# Side-chain swaps in a nanobody against a cold-shock protein

The target is a bacterial cold-shock protein.

Target sequence: MQEGIVKFFNEEKGFGFIVPENGHDDIFVHVSGLISTDIRERDKVTFQTQSGKKGMNAVNVQKINVI

Starting nanobody, numbered sequentially along the chain: QVQLVESGGGLVQPGGSLRLSCAASGFTSDDPIMGWYRQAPGKQRELVARFLPGGKRDYADSVKGRFTISGDNAKNTVYLQMNSLKPEDTAVYYCNAIEIFLEGEPGTESYWGQGTQVTVSS

Every structure and every effect on binding described here was predicted by computer, not measured.

## 1. R50N, P106L and G107I

The first variant combined R50N in CDR2 with P106L and G107I in CDR3, and predicted affinity fell sharply. In the starting design, the initial reference, Arg50 formed a salt bridge with target Asp26, Pro106 rested against target Phe28 and His30, and Gly107 only grazed the surface. The variant could not be placed reliably, so its contacts were unknown, and it was dropped.

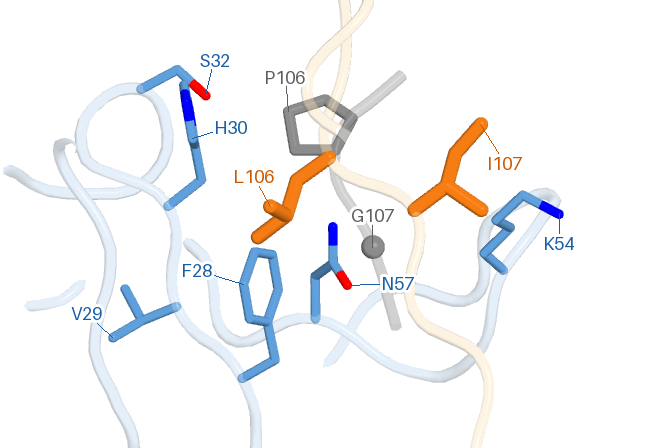
P106L and G107I laid onto the reference pose near target Phe28, His30 and Asn57, with old side chains gray, new ones orange and target residues blue. In every panel, a dashed line is a polar contact in that particular model; the description keeps to bonds found in a majority of the models.

## 2. D31E and R50F

Pairing D31E in CDR1 with R50F was predicted to weaken binding. Binder Asp31 and Arg50 had formed salt bridges with target Lys13 and Asp26, respectively. Glutamate kept its predecessor's charge and phenylalanine did not, making R50F the likelier cause, though no dependable structure emerged to check this. The reference stood.

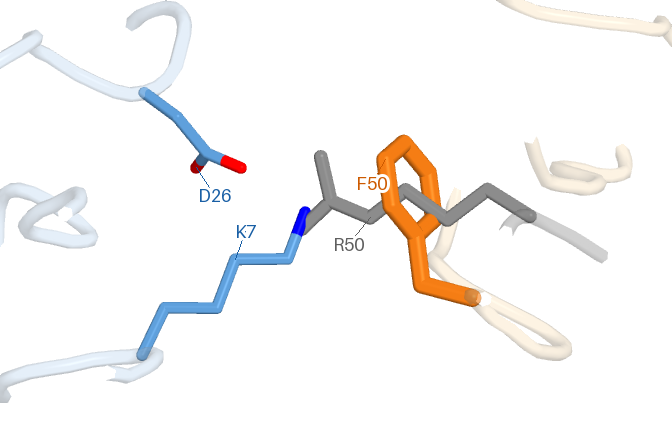
R50F beside target Lys7 and Asp26.

## 3. D31R and T108G

D31R with T108G gave a large predicted loss, and neither was kept. Binder Thr108 had touched target Phe28 and shared a backbone hydrogen bond with target Lys54. The new arrangement was uncertain, but arginine may have repelled target Lys13, while glycine may have loosened CDR3.

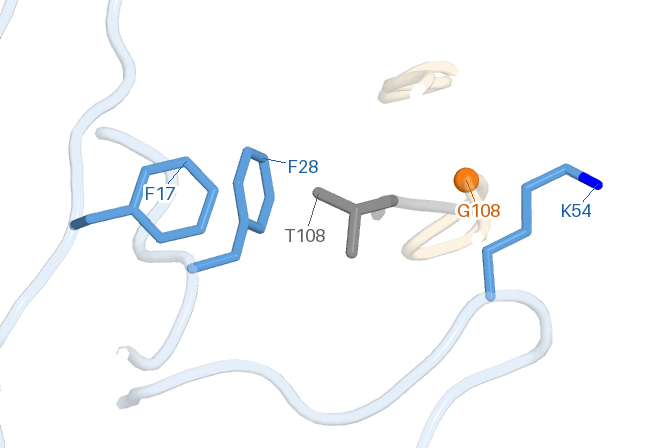
T108G laid onto the reference pose near target Phe17, Phe28 and Lys54.

## 4. P53D and P106V

With P53D and P106V, the modelled interaction got stronger. Binder Pro53 had touched only target Phe8. Asp53 kept that contact, reached target Phe15, hydrogen-bonded to Asn10 and formed a salt bridge with Lys13, suggesting that a small acid suited this polar rim of the aromatic surface.

Binder Val106 stayed against target His30 but lacked proline's contact with Phe28 and backbone hydrogen bond to Asn57. Elsewhere, binder Leu102 reached target Phe28, and binder Glu105 lost its hydrogen bond to the backbone of target Lys53. Neither swap was tested alone, and both entered the new reference.

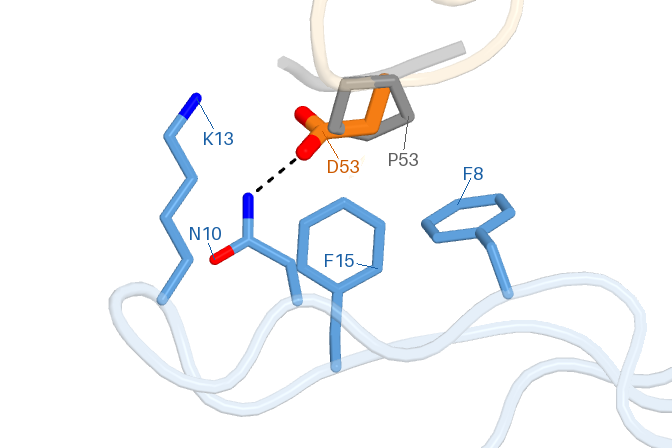
P53D among target Phe8, Asn10, Lys13 and Phe15.

## 5. D58W and E105R

D58W and E105R together were expected to reduce affinity greatly. Binder Asp58 had formed a salt bridge with target Lys7, and binder Glu105 had lain against target Lys53 and Lys54. No trustworthy pose was found, but removing acids and adding a positive charge beside these lysines probably spoiled the charge match. Both swaps were discarded.

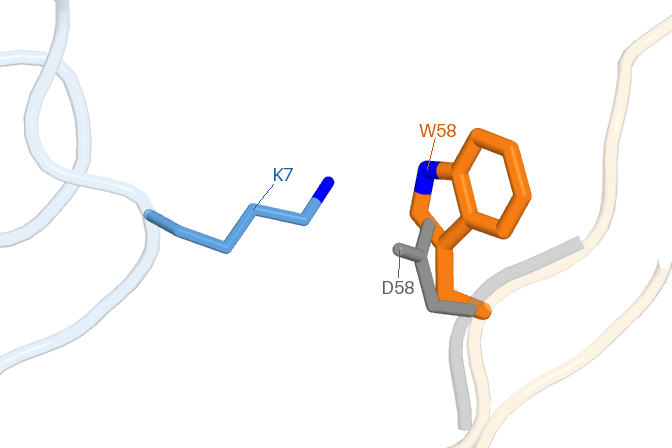
D58W laid onto the reference pose beside target Lys7.

## 6. I33V and E105D

I33V with E105D left predicted affinity essentially unchanged. Each shortened a side chain by one carbon. Binder Val33 lost isoleucine's contact with target Phe17, and binder Asp105 touched target Lys53 but no longer Lys54. Meanwhile, the backbone of binder Val106 gained a hydrogen bond to target Asn57, perhaps offsetting those losses. The reference was retained.

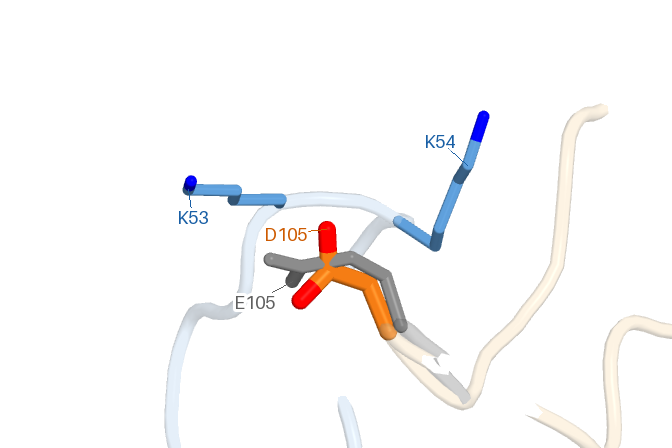
E105D beside target Lys53 and Lys54.

## 7. D58Q and V106E

Predicted affinity fell steeply with D58Q and V106E, which were set aside. Glutamine lacked the charge that had paired binder Asp58 with target Lys7, and glutamate put a charge where the nonpolar Val106 had met target His30. Either could have mattered, and the complex was too uncertain to tell.

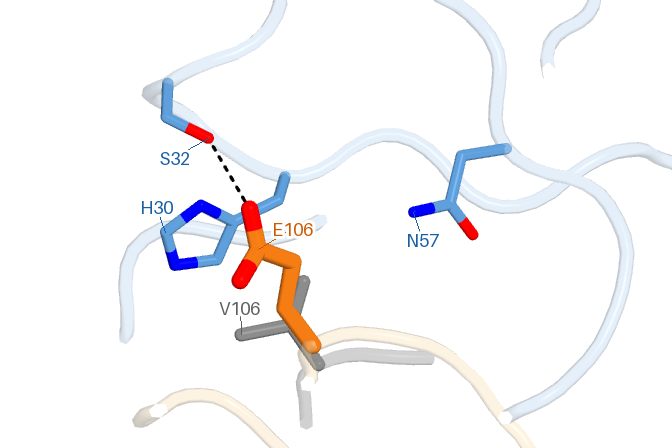
V106E near target His30, Ser32 and Asn57.

## 8. R50E and T108Y

R50E and T108Y produced a predicted loss. Binder Arg50 had paired with target Asp26 while sitting near the like charge of target Lys7. Glu50 paired with Lys7 instead, and binder Asp58 lost its own bridge to that lysine, as though the acids competed.

Binder Tyr108 lay against target Phe17 and Phe28 but lacked threonine's backbone hydrogen bond with target Lys54. Binder Leu52 and Leu102 also came away from target Phe8 and Phe28, respectively. The new contacts apparently did not repay those given up, and the reference stayed.

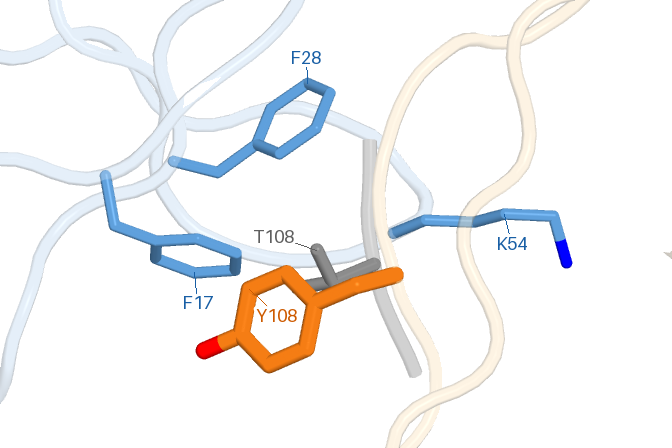
T108Y with target Phe17, Phe28 and Lys54.

## 9. R50Y and D58L

The modelled interaction got much weaker with R50Y and D58L, so neither was adopted. These swaps removed the binder charges that had paired with target Asp26 and Lys7. Uncharged, more hydrophobic side chains plausibly suited that patch poorly, although their placement could not be established.

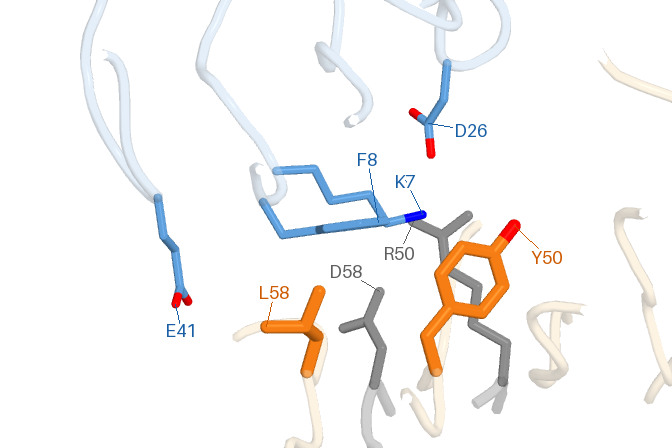
D58L and R50Y near target Lys7, Phe8, Asp26 and Glu41.

## 10. D58E and E105D

D58E combined with E105D was expected to enhance affinity. Binder Glu58 kept the salt bridge with target Lys7. As in variant 6, binder Asp105 touched target Lys53 but not Lys54, and binder Val106 gained the backbone hydrogen bond to target Asn57. Binder Leu52 lost contact with target Lys7 and Phe8.

Since E105D had made no net difference alongside I33V, either the longer acid at position 58 helped or I33V had masked a benefit. The contacts did not settle which. This variant became the reference.

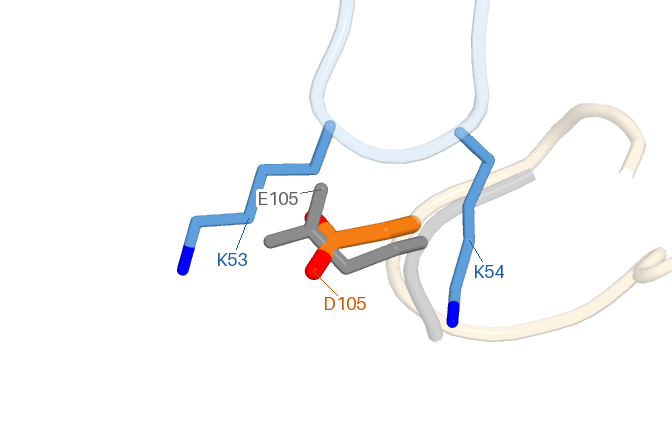
E105D next to target Lys53 and Lys54.

## 11. D105G and V106P

D105G and the reversion V106P were predicted to weaken binding substantially. Binder Pro106 reproduced valine's contacts with target Phe28, His30 and Asn57, whereas binder Gly105 gave up the contact with target Lys53. Losing an acid beside that lysine may have been costly, though both swaps could also have altered the loop's flexibility. Neither went forward.

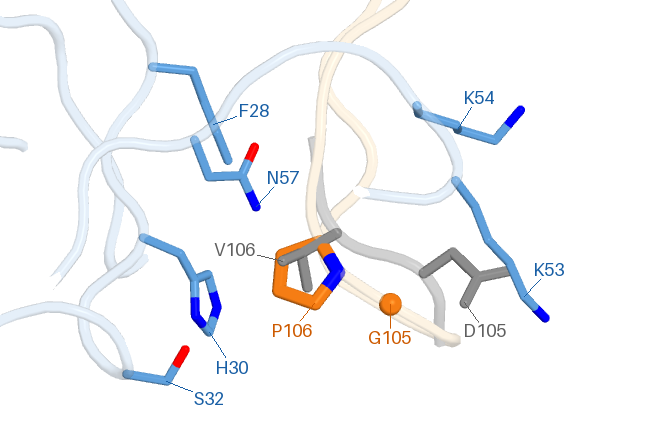
V106P and D105G near target Phe28, His30, Lys53 and Asn57.

## 12. R50N, E58W and L102Y

A large predicted loss followed R50N, E58W and L102Y, leaving the reference in place. The first two removed the binder's charged partners for target Asp26 and Lys7. The third put a bulkier ring where binder Leu102 had fitted against target Lys13, Phe15 and Phe28. Without a credible pose, lost charge pairing and crowding both remained possible explanations.

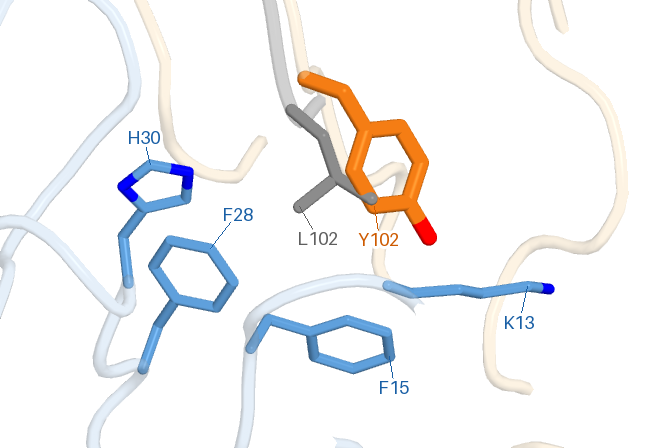
L102Y among target Lys13, Phe15, Phe28 and His30.

## 13. F101M and V106I

With F101M and V106I, predicted affinity fell a long way. The ring of binder Phe101 had leaned on target Lys54, whereas Met101 merely brushed target Phe28. Binder Ile106 still met target Phe28 and His30 but lost the backbone hydrogen bond to Asn57. A new contact between binder Asp105 and target Lys54 apparently could not compensate, and the variant was dropped.

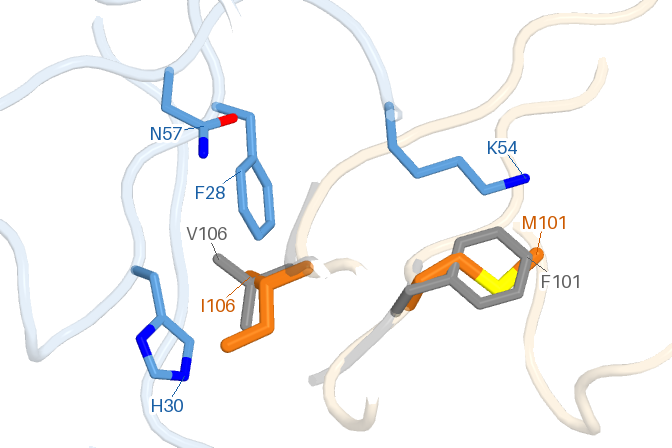
V106I and F101M with target Phe28, His30, Lys54 and Asn57.

## 14. L102N, D105W and G107W

L102N, D105W and G107W were expected to reduce affinity severely. Asparagine made binder position 102 polar beside target Phe15 and Phe28, while tryptophans replaced the acid next to target Lys53 and a glycine close to the surface. The modelling offered no reliable complex, but CDR3 may have been unable to accommodate so much bulk. None was kept.

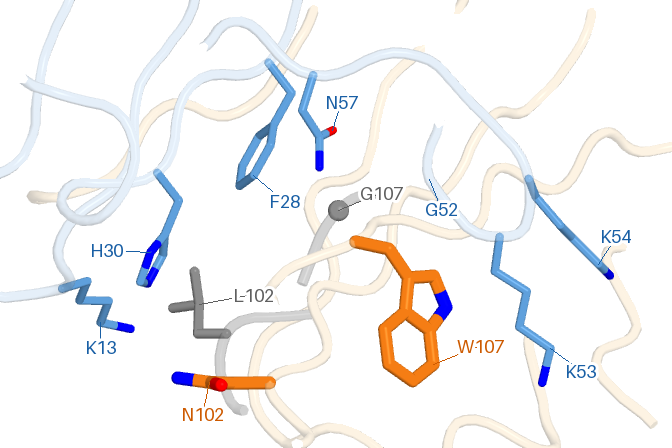
G107W and L102N near target Lys13, Phe28, His30 and Lys54.

## 15. D53W and E109D

D53W with E109D made the modelled interaction weaker. Binder Asp109 preserved glutamate's packing and salt bridge with target Lys54. Binder Trp53 spread over target Phe8, Lys13 and Phe15 but gave up aspartate's hydrogen bond to target Asn10. That polar contact may have been worth more than a large ring, though the swaps were not separated. The reference held.

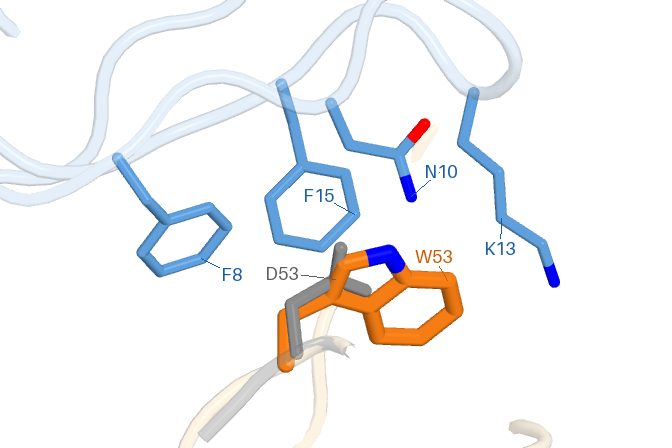
D53W among target Phe8, Asn10, Lys13 and Phe15.

## 16. P32N, I33F and R50K

P32N, I33F and R50K brought a large predicted gain. Where binder Ile33 had touched target Phe17, Phe33 settled against target Phe8 and Phe15, and nearby binder Asp31 gained packing against target Lys13. Binder Asn32, like the proline before it, made no lasting contact.

Binder Lys50 remained near target Lys7 without arginine's salt bridge to Asp26, and binder Glu109 lost its bridge to target Lys54, so neither bridge appeared essential. Packing between aromatic rings was a plausible source of the gain, but no swap was isolated. All three passed into the reference.

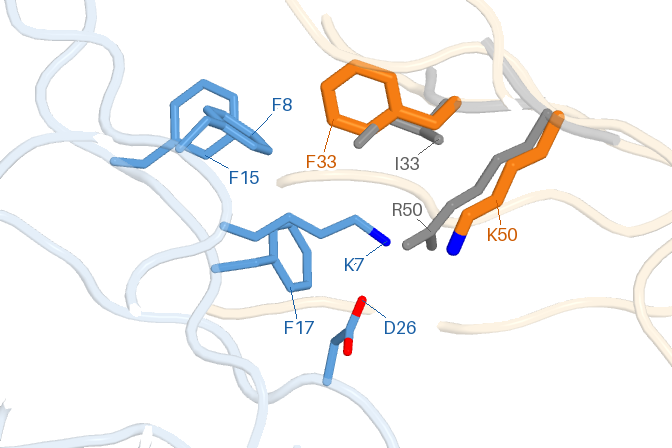
I33F and R50K with target Lys7, Phe8, Phe15, Phe17 and Asp26.

## 17. F33L and V106I

Predicted affinity held about steady with F33L and V106I. Binder Leu33 kept contact with target Phe8 but not Phe15, and binder Ile106 preserved valine's contacts, including the hydrogen bond to target Asn57. Binder Ile100 and Thr108 left target Phe17, while binder Asp105 reached target Lys54.

A ring at position 33 therefore seemed dispensable. The tolerance of Ile106 also pointed toward F101M as the trouble in variant 13, although the surrounding sequence differed. The reference was unchanged.

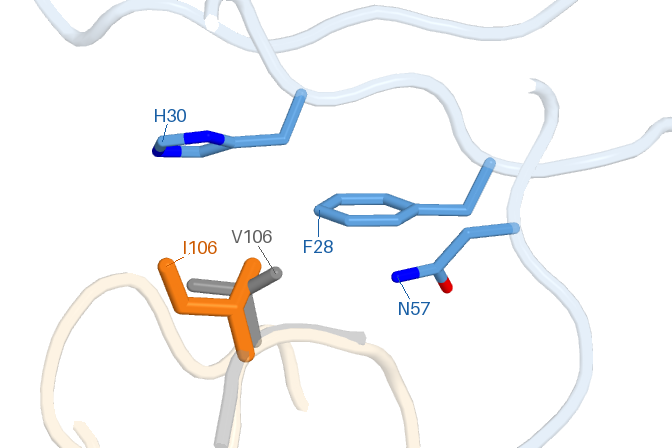
V106I beside target Phe28, His30 and Asn57.

## The final design and what the target wants

Variant 16 was the best overall, carrying P32N, I33F, R50K, P53D, D58E, E105D and P106V, and was predicted to bind far more strongly than the starting nanobody.

Final sequence: QVQLVESGGGLVQPGGSLRLSCAASGFTSDDNFMGWYRQAPGKQRELVAKFLDGGKREYADSVKGRFTISGDNAKNTVYLQMNSLKPEDTAVYYCNAIEIFLEGDVGTESYWGQGTQVTVSS

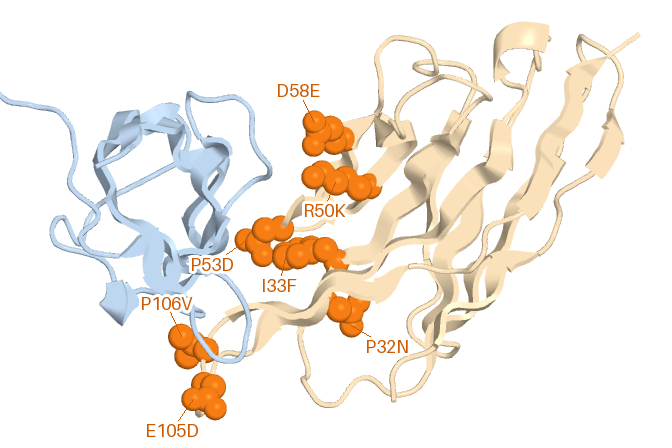
The final complex, with the target pale blue, the binder pale orange and side chains that differ from the start as orange spheres.

The predictions favored hydrophobic cover for the target's aromatic strands. Binder Phe33, Ile100, Leu102 and Val106, helped by Thr108, covered target Phe8, Phe15, Phe17, Phe28 and His30, while binder Phe101 rested on target Lys54. Backbone hydrogen bonds from binder positions 106 and 108 tied CDR3 to target Asn57 and Lys54.

Around that core, they favored acids at binder positions 31, 53, 58, 105 and 109, facing target Lys13, Asn10, Lys7, Lys53 and Lys54, respectively, along with lysine or arginine at binder position 50.

The changes to avoid, judging by the predicted losses, were removing or reversing the charge at binder positions 31, 50, 53, 58 or 105, putting polar side chains at 102 or 106, enlarging Gly107, and replacing Phe101 or Thr108. Because swaps always came in groups, each of these preferences remains an inference.